# Side-chain replacements in a minibinder against a Fulvivirga DUF2383 protein

The target is a DUF2383 domain-containing protein from Fulvivirga.

Target sequence: MSSEKKAIKDVLDICHDGIKGYEQAAKDIHNEEFRTIFNRLAQQRKLFIEELKNDMRDRGAELEDTGTIKGYFHRNWLDLKAKFSEKEDTVIIDEARTGEKEALEVYEKAINSDVPRYIKDRLEQQKRLIAGAIEQLNEFEREVTAHHGSSI

Starting binder sequence: MSRFAKSLIISFTFFLQSLEILASSAGSMDPEEFRELLDEIIENFKEDVEIAIRREEERERRRRR

Here is the predicted structure of the unmutated complex.
């Protein structure tokens, strides 16, 4: 597998993982403001995948996407259900923040690989949006933590 | 800027960015998938606005007490 194909596959994989994780987190979270954040993050990941597909198609590049949105739901449904079904809001939020930081690392690694410039430019743009979402998640977590500051 | 105004600006900015990406990607999408994503974008924004309003009303009540 070329290093370009591997880098792009890793980004698509982390985006698909994000869709599943954030959709399940939105179902499990009790705080409605965090529910809106998680739904937005899942939507963002769906659009990032479509954006990358479109960029590569426009340039005749070969894309190895191992599944559709439907395929991803079927493949990982049971894992998501088990992962989030019994968790408190603070645990769900903390795992989401960790998942966003992991996504940034995957993006950074792909950007620093030998991908074509048009892919690098797109990944830089998507990475900036991910970083903005982390800041929003951190802001709302601070609000929740301040209200429940004695719960640790 | 108030927490309410910031929340609406963030939600609206995300909504517009999402529509822009969806529109630019339309040529590579199945029409059913396009419609599903468009509907989801709209519903997420509507819910974001409703929640922001409700949270601001709750904050107003707490400040007046």
């Amino acid at each position: 597998m070329s290093s370009e194909k591997k880098a792009i596959k890793d980004v698509l994989d982390i985006c698909h993982d994000g869709i599943k994780g954030y959709e399940q987190a939105a179902k499990d979270i009790h705080n409605e403001e965090f529910r809106t954040i998680f739904n937005r993050l899942a939507q963002q990941r769906k659009l990032f995948i479509e954006e990358l597909k479109n960029d590569m198609r426009d340039r005749g590049a070969e894309l190895e996407d191992t599944g559709t949105i439907k395929g991803y739901f079927h493949r990982n449904w049971l894992d998501l259900k088990a992962k989030f079904s019994e968790k408190e809001d603070t645990v769900i939020i903390d795992e989401a923040r960790t998942g966003e930081k992991e996504a940034l690392e995957v993006y950074e690694k792909a950007i620093n690989s030998d991908v074509p410039r048009y892919i690098k430019d797109r990944l830089e743009q998507q990475k900036r949006l991910i970083a903005g979402a982390i800041e929003q998640l951190n802001e709302f977590e601070r609000e929740v933590t301040a209200h429940h500051g004695s719960s640790i | 800027m108030s927490r309410f105004a910031k929340s609406l600006i963030i939600s609206f900015t995300f909504f517009l960015q999402s529509l822009e990406i969806l529109a630019s990607s339309a040529g590579s999408m199945d029409p059913e998938e396009f419609r599903e994503l468009l509907d989801e974008i709209i519903e997420n924004f509507k819910e974001d606005v409703e929640i922001a309003i409700r949270r601001e009303e709750e904050r107003e009540r707490r400040r007046r007490r």

All structures and binding outcomes described here are computed predictions, not measurements.

## The two binder helices

Trial 1 changes binder glutamine 17 to glutamate and valine 49 to proline. Gln17, on the first helix, grazes target Leu129, while Val49, on the second, has no lasting target contact. The variant comes out far behind the starting design, the initial reference, in the prediction. It cannot be placed reliably on the target, plausibly because proline disrupts the helix, although the new charge may contribute.

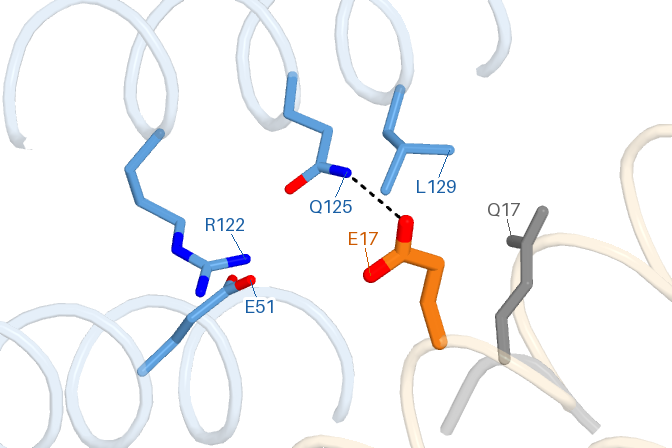
Glutamine 17 (gray) to glutamate (orange), with target Glu51, Arg122, Gln125 and Leu129 in blue. Throughout, dashed lines are the polar contacts of just the one model drawn; a bond that most other predictions lack is treated as absent in the text.

Trial 2 changes serine 24 to glutamine and glutamate 40 to valine. Ser24 has a backbone hydrogen bond with target Asn54; Glu40 forms a salt bridge with target Lys46, rests against Gln43 and lies near the like-charged Glu23. The prediction puts this pair far behind. No dependable pose emerges, and losing the salt bridge is one possible cause.

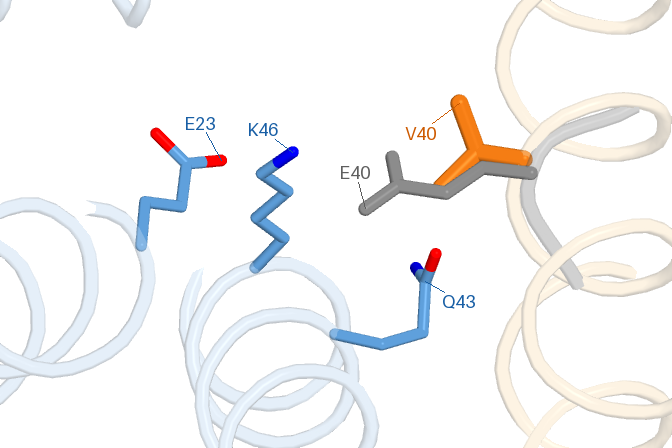
Glutamate 40 to valine, overlaid on the reference pose, with target Glu23, Gln43 and Lys46.

Trial 3 changes glutamate 40, the partner of target Lys46, to aspartate, and asparagine 44, which brushes target Asn39 and Gln43, to arginine. The variant falls far behind, and its placement is uncertain. Aspartate may be too short to reach the lysine, or the new arginine may be repelled by target Arg40.

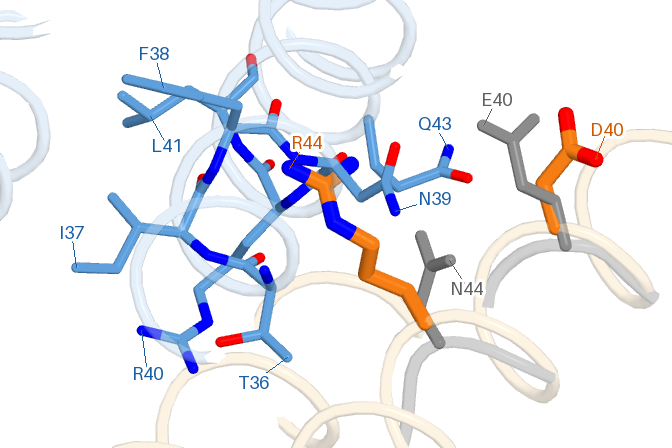
Asparagine 44 to arginine and glutamate 40 to aspartate, overlaid on the reference pose, near target Asn39, Arg40 and Gln43.

Trial 4 combines isoleucine 21 to glutamate with glutamate 40 to aspartate. Ile21 lies against target Leu47 and Glu51, and Glu40 pairs with target Lys46. This design comes out far behind in the prediction, without a settled pose. An acid probably suits neither neighbor of position 21, but its effect cannot be separated from that of the aspartate.

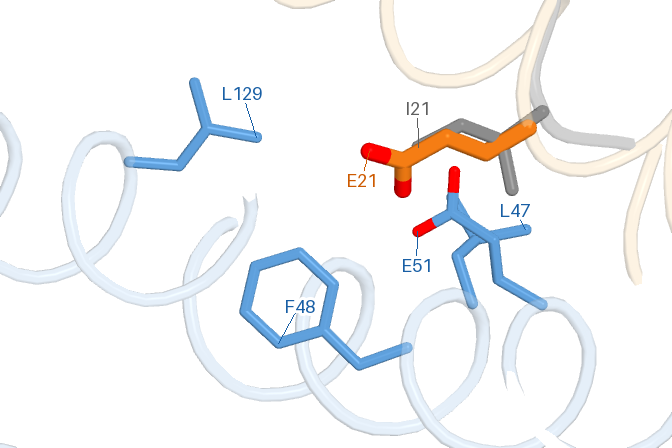
Isoleucine 21 to glutamate, overlaid on the reference pose, with target Leu47, Phe48, Glu51 and Leu129.

Trial 5 changes serine 18 to aspartate and isoleucine 51 to valine. Ser18 only just reaches target Leu47, while Ile51 sits against target Glu32, Glu33 and Thr36. The pair comes out ahead in the prediction and becomes the reference. Asp18 hydrogen-bonds to target Gln43 and leans on Leu47, whereas Val51 merely grazes target Glu32. The pose shifts: the first helix gains contacts with target Phe140, Leu41 and Gln44, while others disappear, including binder Glu47's salt bridge to target Arg35. Better seating of the first helix may explain the gain, though neither replacement is tested alone.

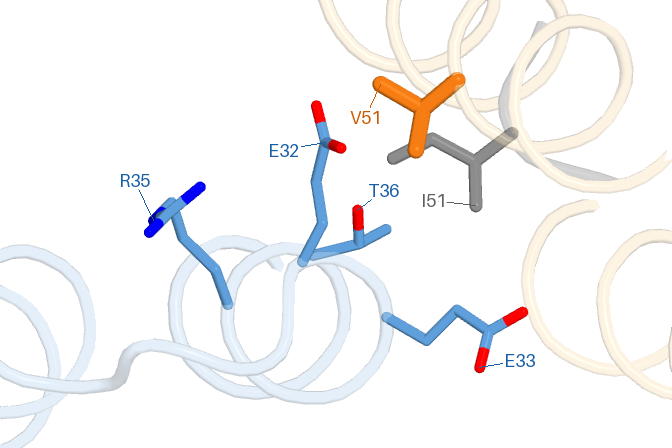
Isoleucine 51 to valine, with target Glu32, Glu33, Arg35 and Thr36.

## The first helix and its flanking loops

Trial 6 changes isoleucine 10 to serine and isoleucine 21 to glutamine. The former touches target Ile37 and Phe140, the latter target Leu47, Phe48 and Glu51. In the prediction, the variant trails the reference by a wide margin. It finds no reliable pose, probably because polar side chains cover these largely hydrophobic patches poorly.

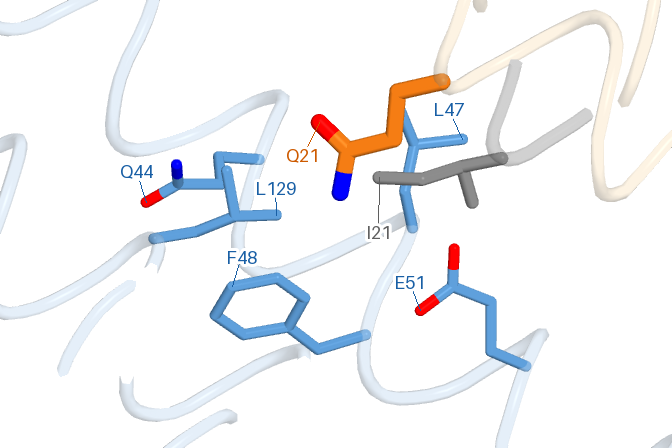
Isoleucine 21 to glutamine, near target Leu47, Phe48 and Glu51.

Trial 7 changes methionine 1, in marginal contact with target Glu143, to leucine. The design comes out behind. Leu1 has no persistent partner, and the first helix gives up its contacts with target Phe140, Leu41 and Gln44 as others form with target Leu47, Glu50 and Gln43. The local contacts do not explain this rearrangement.

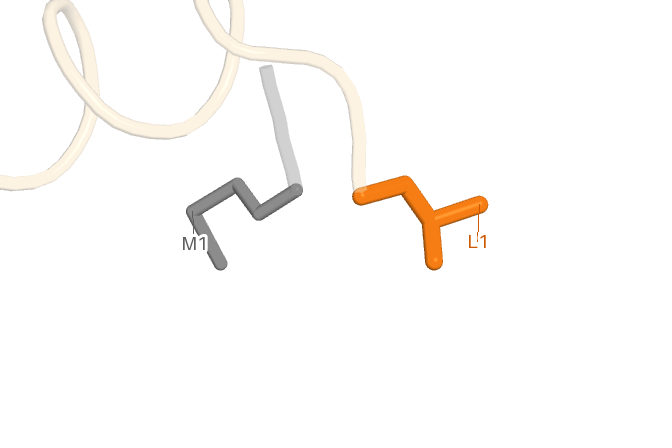
Methionine 1 to leucine, with no target residue near enough to draw.

Trial 8 changes serine 28 to glycine and alanine 52 to isoleucine. Ser28, in the loop between the helices, skims target Asn54, Arg57 and Asp58; Ala52 makes no stable target contact. The prediction places the pair far behind. Gly28 skims only target Asn54, Ile52 gains no partner, and binder Gln17 and Asn44 lose hydrogen bonds to the target. A looser loop or added bulk at position 52 could alter how the helices sit.

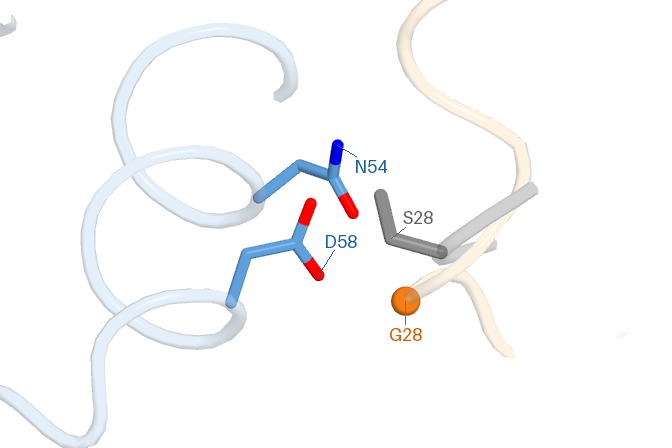
Serine 28 to glycine, with target Asn54 and Asp58.

## The surface around target Arg40 and Leu47

Trial 9 changes phenylalanine 14, which rests on target Arg40 and Leu41, to leucine. This replacement comes out behind in the prediction. Leu14 stays against target Arg40 and adds a backbone hydrogen bond to it, but no longer reaches Leu41. A broad aromatic ring probably covers this surface better.

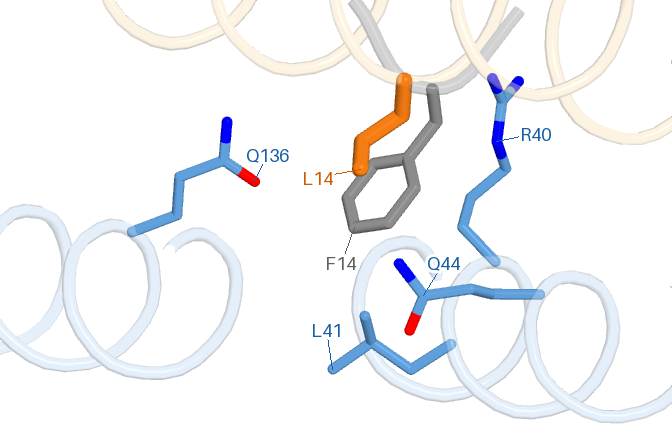
Phenylalanine 14 to leucine, with target Arg40, Leu41, Gln44 and Gln136.

Trial 10 changes aspartate 48 to alanine. Asp48 lies against target Thr36 and Arg40 and forms a salt bridge with the latter. The prediction puts the variant ahead, making it the reference. Ala48 only brushes target Thr36, but target Arg40 now forms a salt bridge with binder Asp18 and a hydrogen bond with binder Gln17. Binder Phe14 also trades target Leu41 for Gln136. Removing a competing acid may free the arginine to engage the first helix, so an existing salt bridge is not always worth keeping.

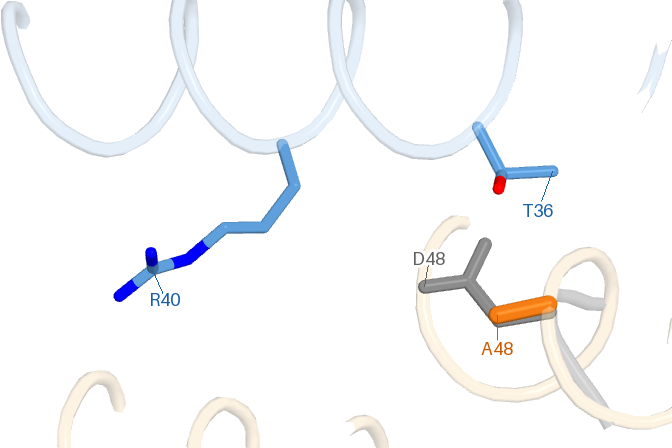
Aspartate 48 to alanine, with target Thr36 and Arg40.

Trial 11 changes serine 25 to threonine and isoleucine 41 to valine. Ser25 touches target Glu50, and Ile41 spans target Gln43 and Leu47. The pair lands far behind. Thr25 contacts target Asn54 instead, Val41 keeps only target Gln43, and binder Gln17 and Asp18 lose their bonds to target Arg40. New contacts elsewhere apparently fail to offset these losses.

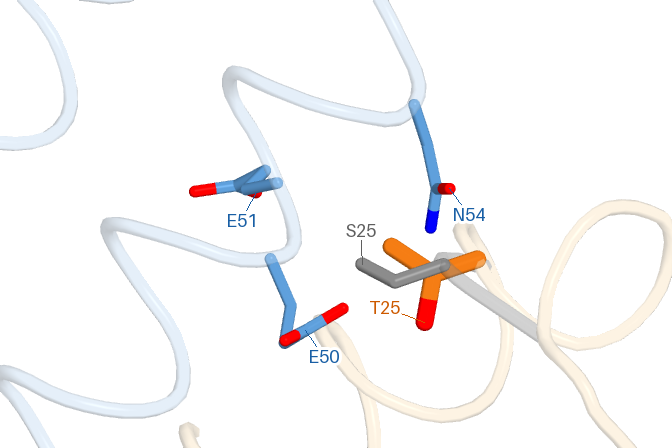
Serine 25 to threonine, with target Glu50, Glu51 and Asn54.

Trial 12 changes aspartate 18 to serine and methionine 29 to glutamate. Asp18 engages target Arg40 and Leu47, while Met29 lies on target Glu50. The result is far behind in the prediction. Ser18 cannot form the salt bridge and scarcely meets target Leu47, and Glu29 puts a negative charge beside target Glu50. Lost attraction and added repulsion could both contribute.

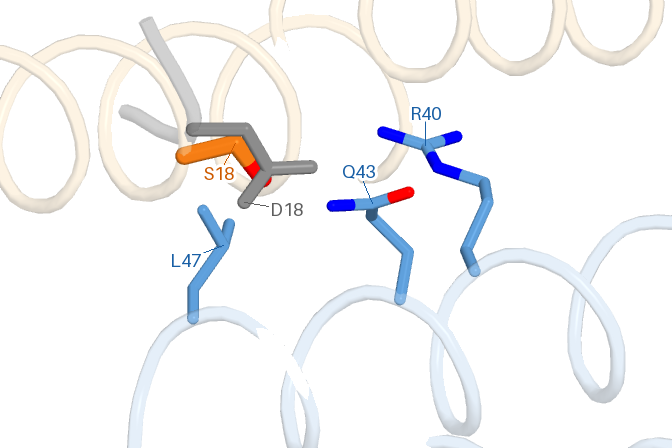
Aspartate 18 to serine, with target Arg40, Gln43 and Leu47.

## Along the target helix from Glu32 to Asn54

Trial 13 changes valine 51, which in the current reference sits against target Glu32, Glu33 and Thr36, to glutamine. The variant comes out far behind, with no trustworthy pose. Since isoleucine and valine both support a modelled complex, this site seems to prefer a branched nonpolar side chain to a flexible polar one.

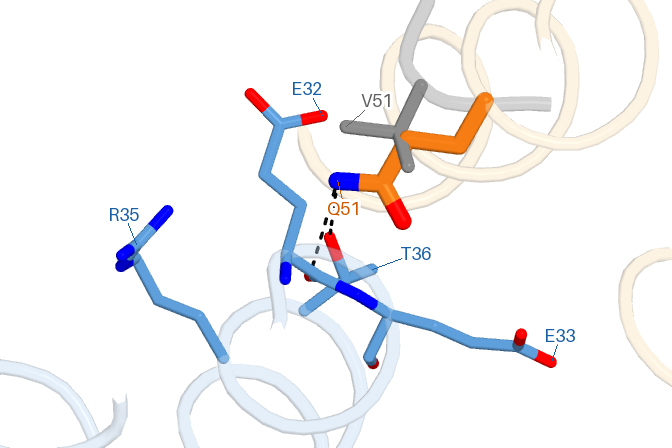
Valine 51 to glutamine, with target Glu32, Glu33, Arg35 and Thr36.

Trial 14 changes glutamate 40 to aspartate and alanine 48 to leucine. Glu40 contacts target Gln43 and pairs with Lys46; Ala48 lightly touches target Thr36. The prediction leaves this design far behind and its placement unresolved. Leucine may crowd the interface, but every variant with binder Asp40 lacks a reliable pose, which suggests that the acid's length matters.

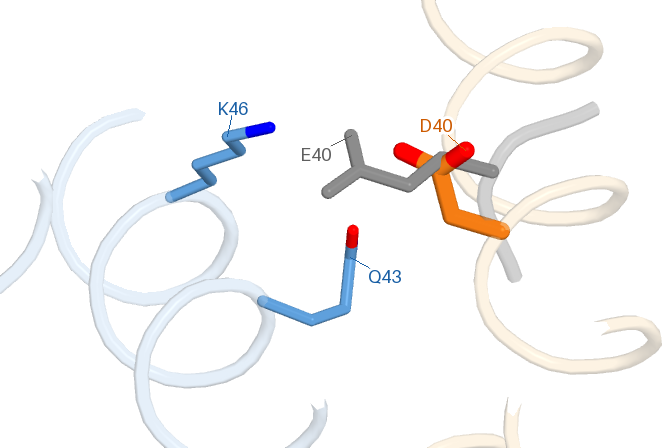
Glutamate 40 to aspartate, with target Gln43 and Lys46.

Trial 15 changes asparagine 44 to histidine and glutamate 47 to serine. Asn44 rests on target Asn39, while Glu47 forms a salt bridge with target Arg35 and touches Thr36. The pair comes out behind. His44 reaches both target Asn39 and Gln43, but Ser47 retains only a faint contact with target Thr36. The missing salt bridge may outweigh the gains, which include one between binder Lys6 and target Glu143.

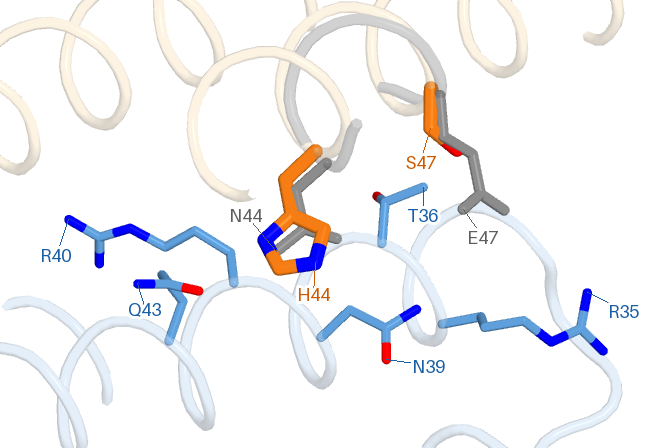
Asparagine 44 to histidine and glutamate 47 to serine, near target Arg35, Thr36, Asn39 and Gln43.

Trial 16 changes phenylalanine 14 to tryptophan and serine 28 to glycine. Phe14 lies against target Arg40 and Gln136, and Ser28 against target Asn54. The variant comes out ahead in the prediction and becomes the reference. Trp14 keeps both partners and adds target Ile37, while Gly28 only grazes target Asn54 and Arg57. A benefit from the larger ring would fit the setback with leucine, although a contribution from glycine cannot be excluded.

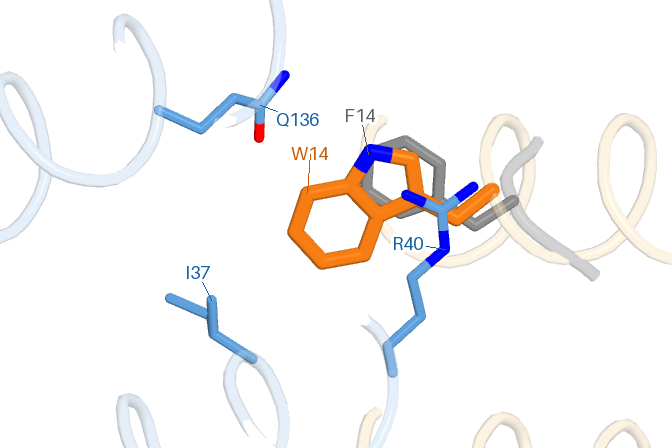
Phenylalanine 14 to tryptophan, with target Ile37, Arg40 and Gln136.

## The interface as a whole

The best design is that of trial 16, carrying Trp14, Asp18, Gly28, Ala48 and Val51. It comes out far ahead of the start in the prediction, with a confidently modelled interface.

Final binder sequence: MSRFAKSLIISFTWFLQDLEILASSAGGMDPEEFRELLDEIIENFKEAVEVAIRREEERERRRRR

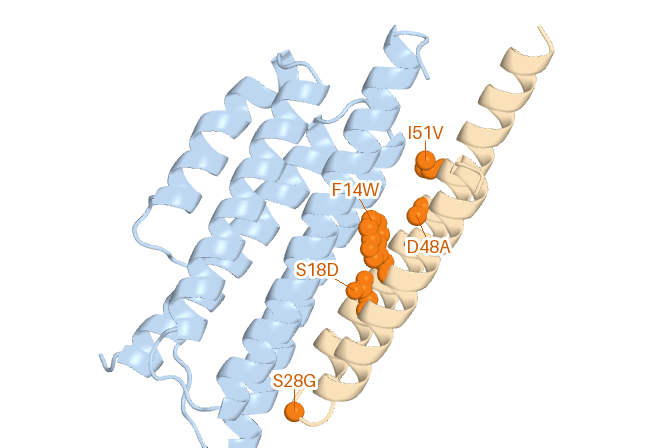
The final complex, with the target in pale blue, the binder in pale orange and side chains that differ from the start as orange spheres.

Around target Arg40, the predictions favor a binder with a large aromatic at position 14, glutamine at 17 and aspartate at 18, together with alanine rather than a second acid at 48. They favor nonpolar side chains at binder positions 10, 21 and 41, the last two covering target Leu47, and a branched nonpolar one at 51 against target Glu32, Glu33 and Thr36. Glutamates at binder positions 40 and 47 supply modelled salt bridges to target Lys46 and Arg35. Among these positions, only 14, 48 and 51 are probed by single replacements, so the other preferences are less certain.

The predictions disfavor leucine at binder position 1 or 14 and glutamine at 51. On the evidence of paired replacements, they also argue against shortening or removing the acid at 40, making the nonpolar contacts polar, putting proline within the second helix, and placing acids beside target Glu50 or Glu51.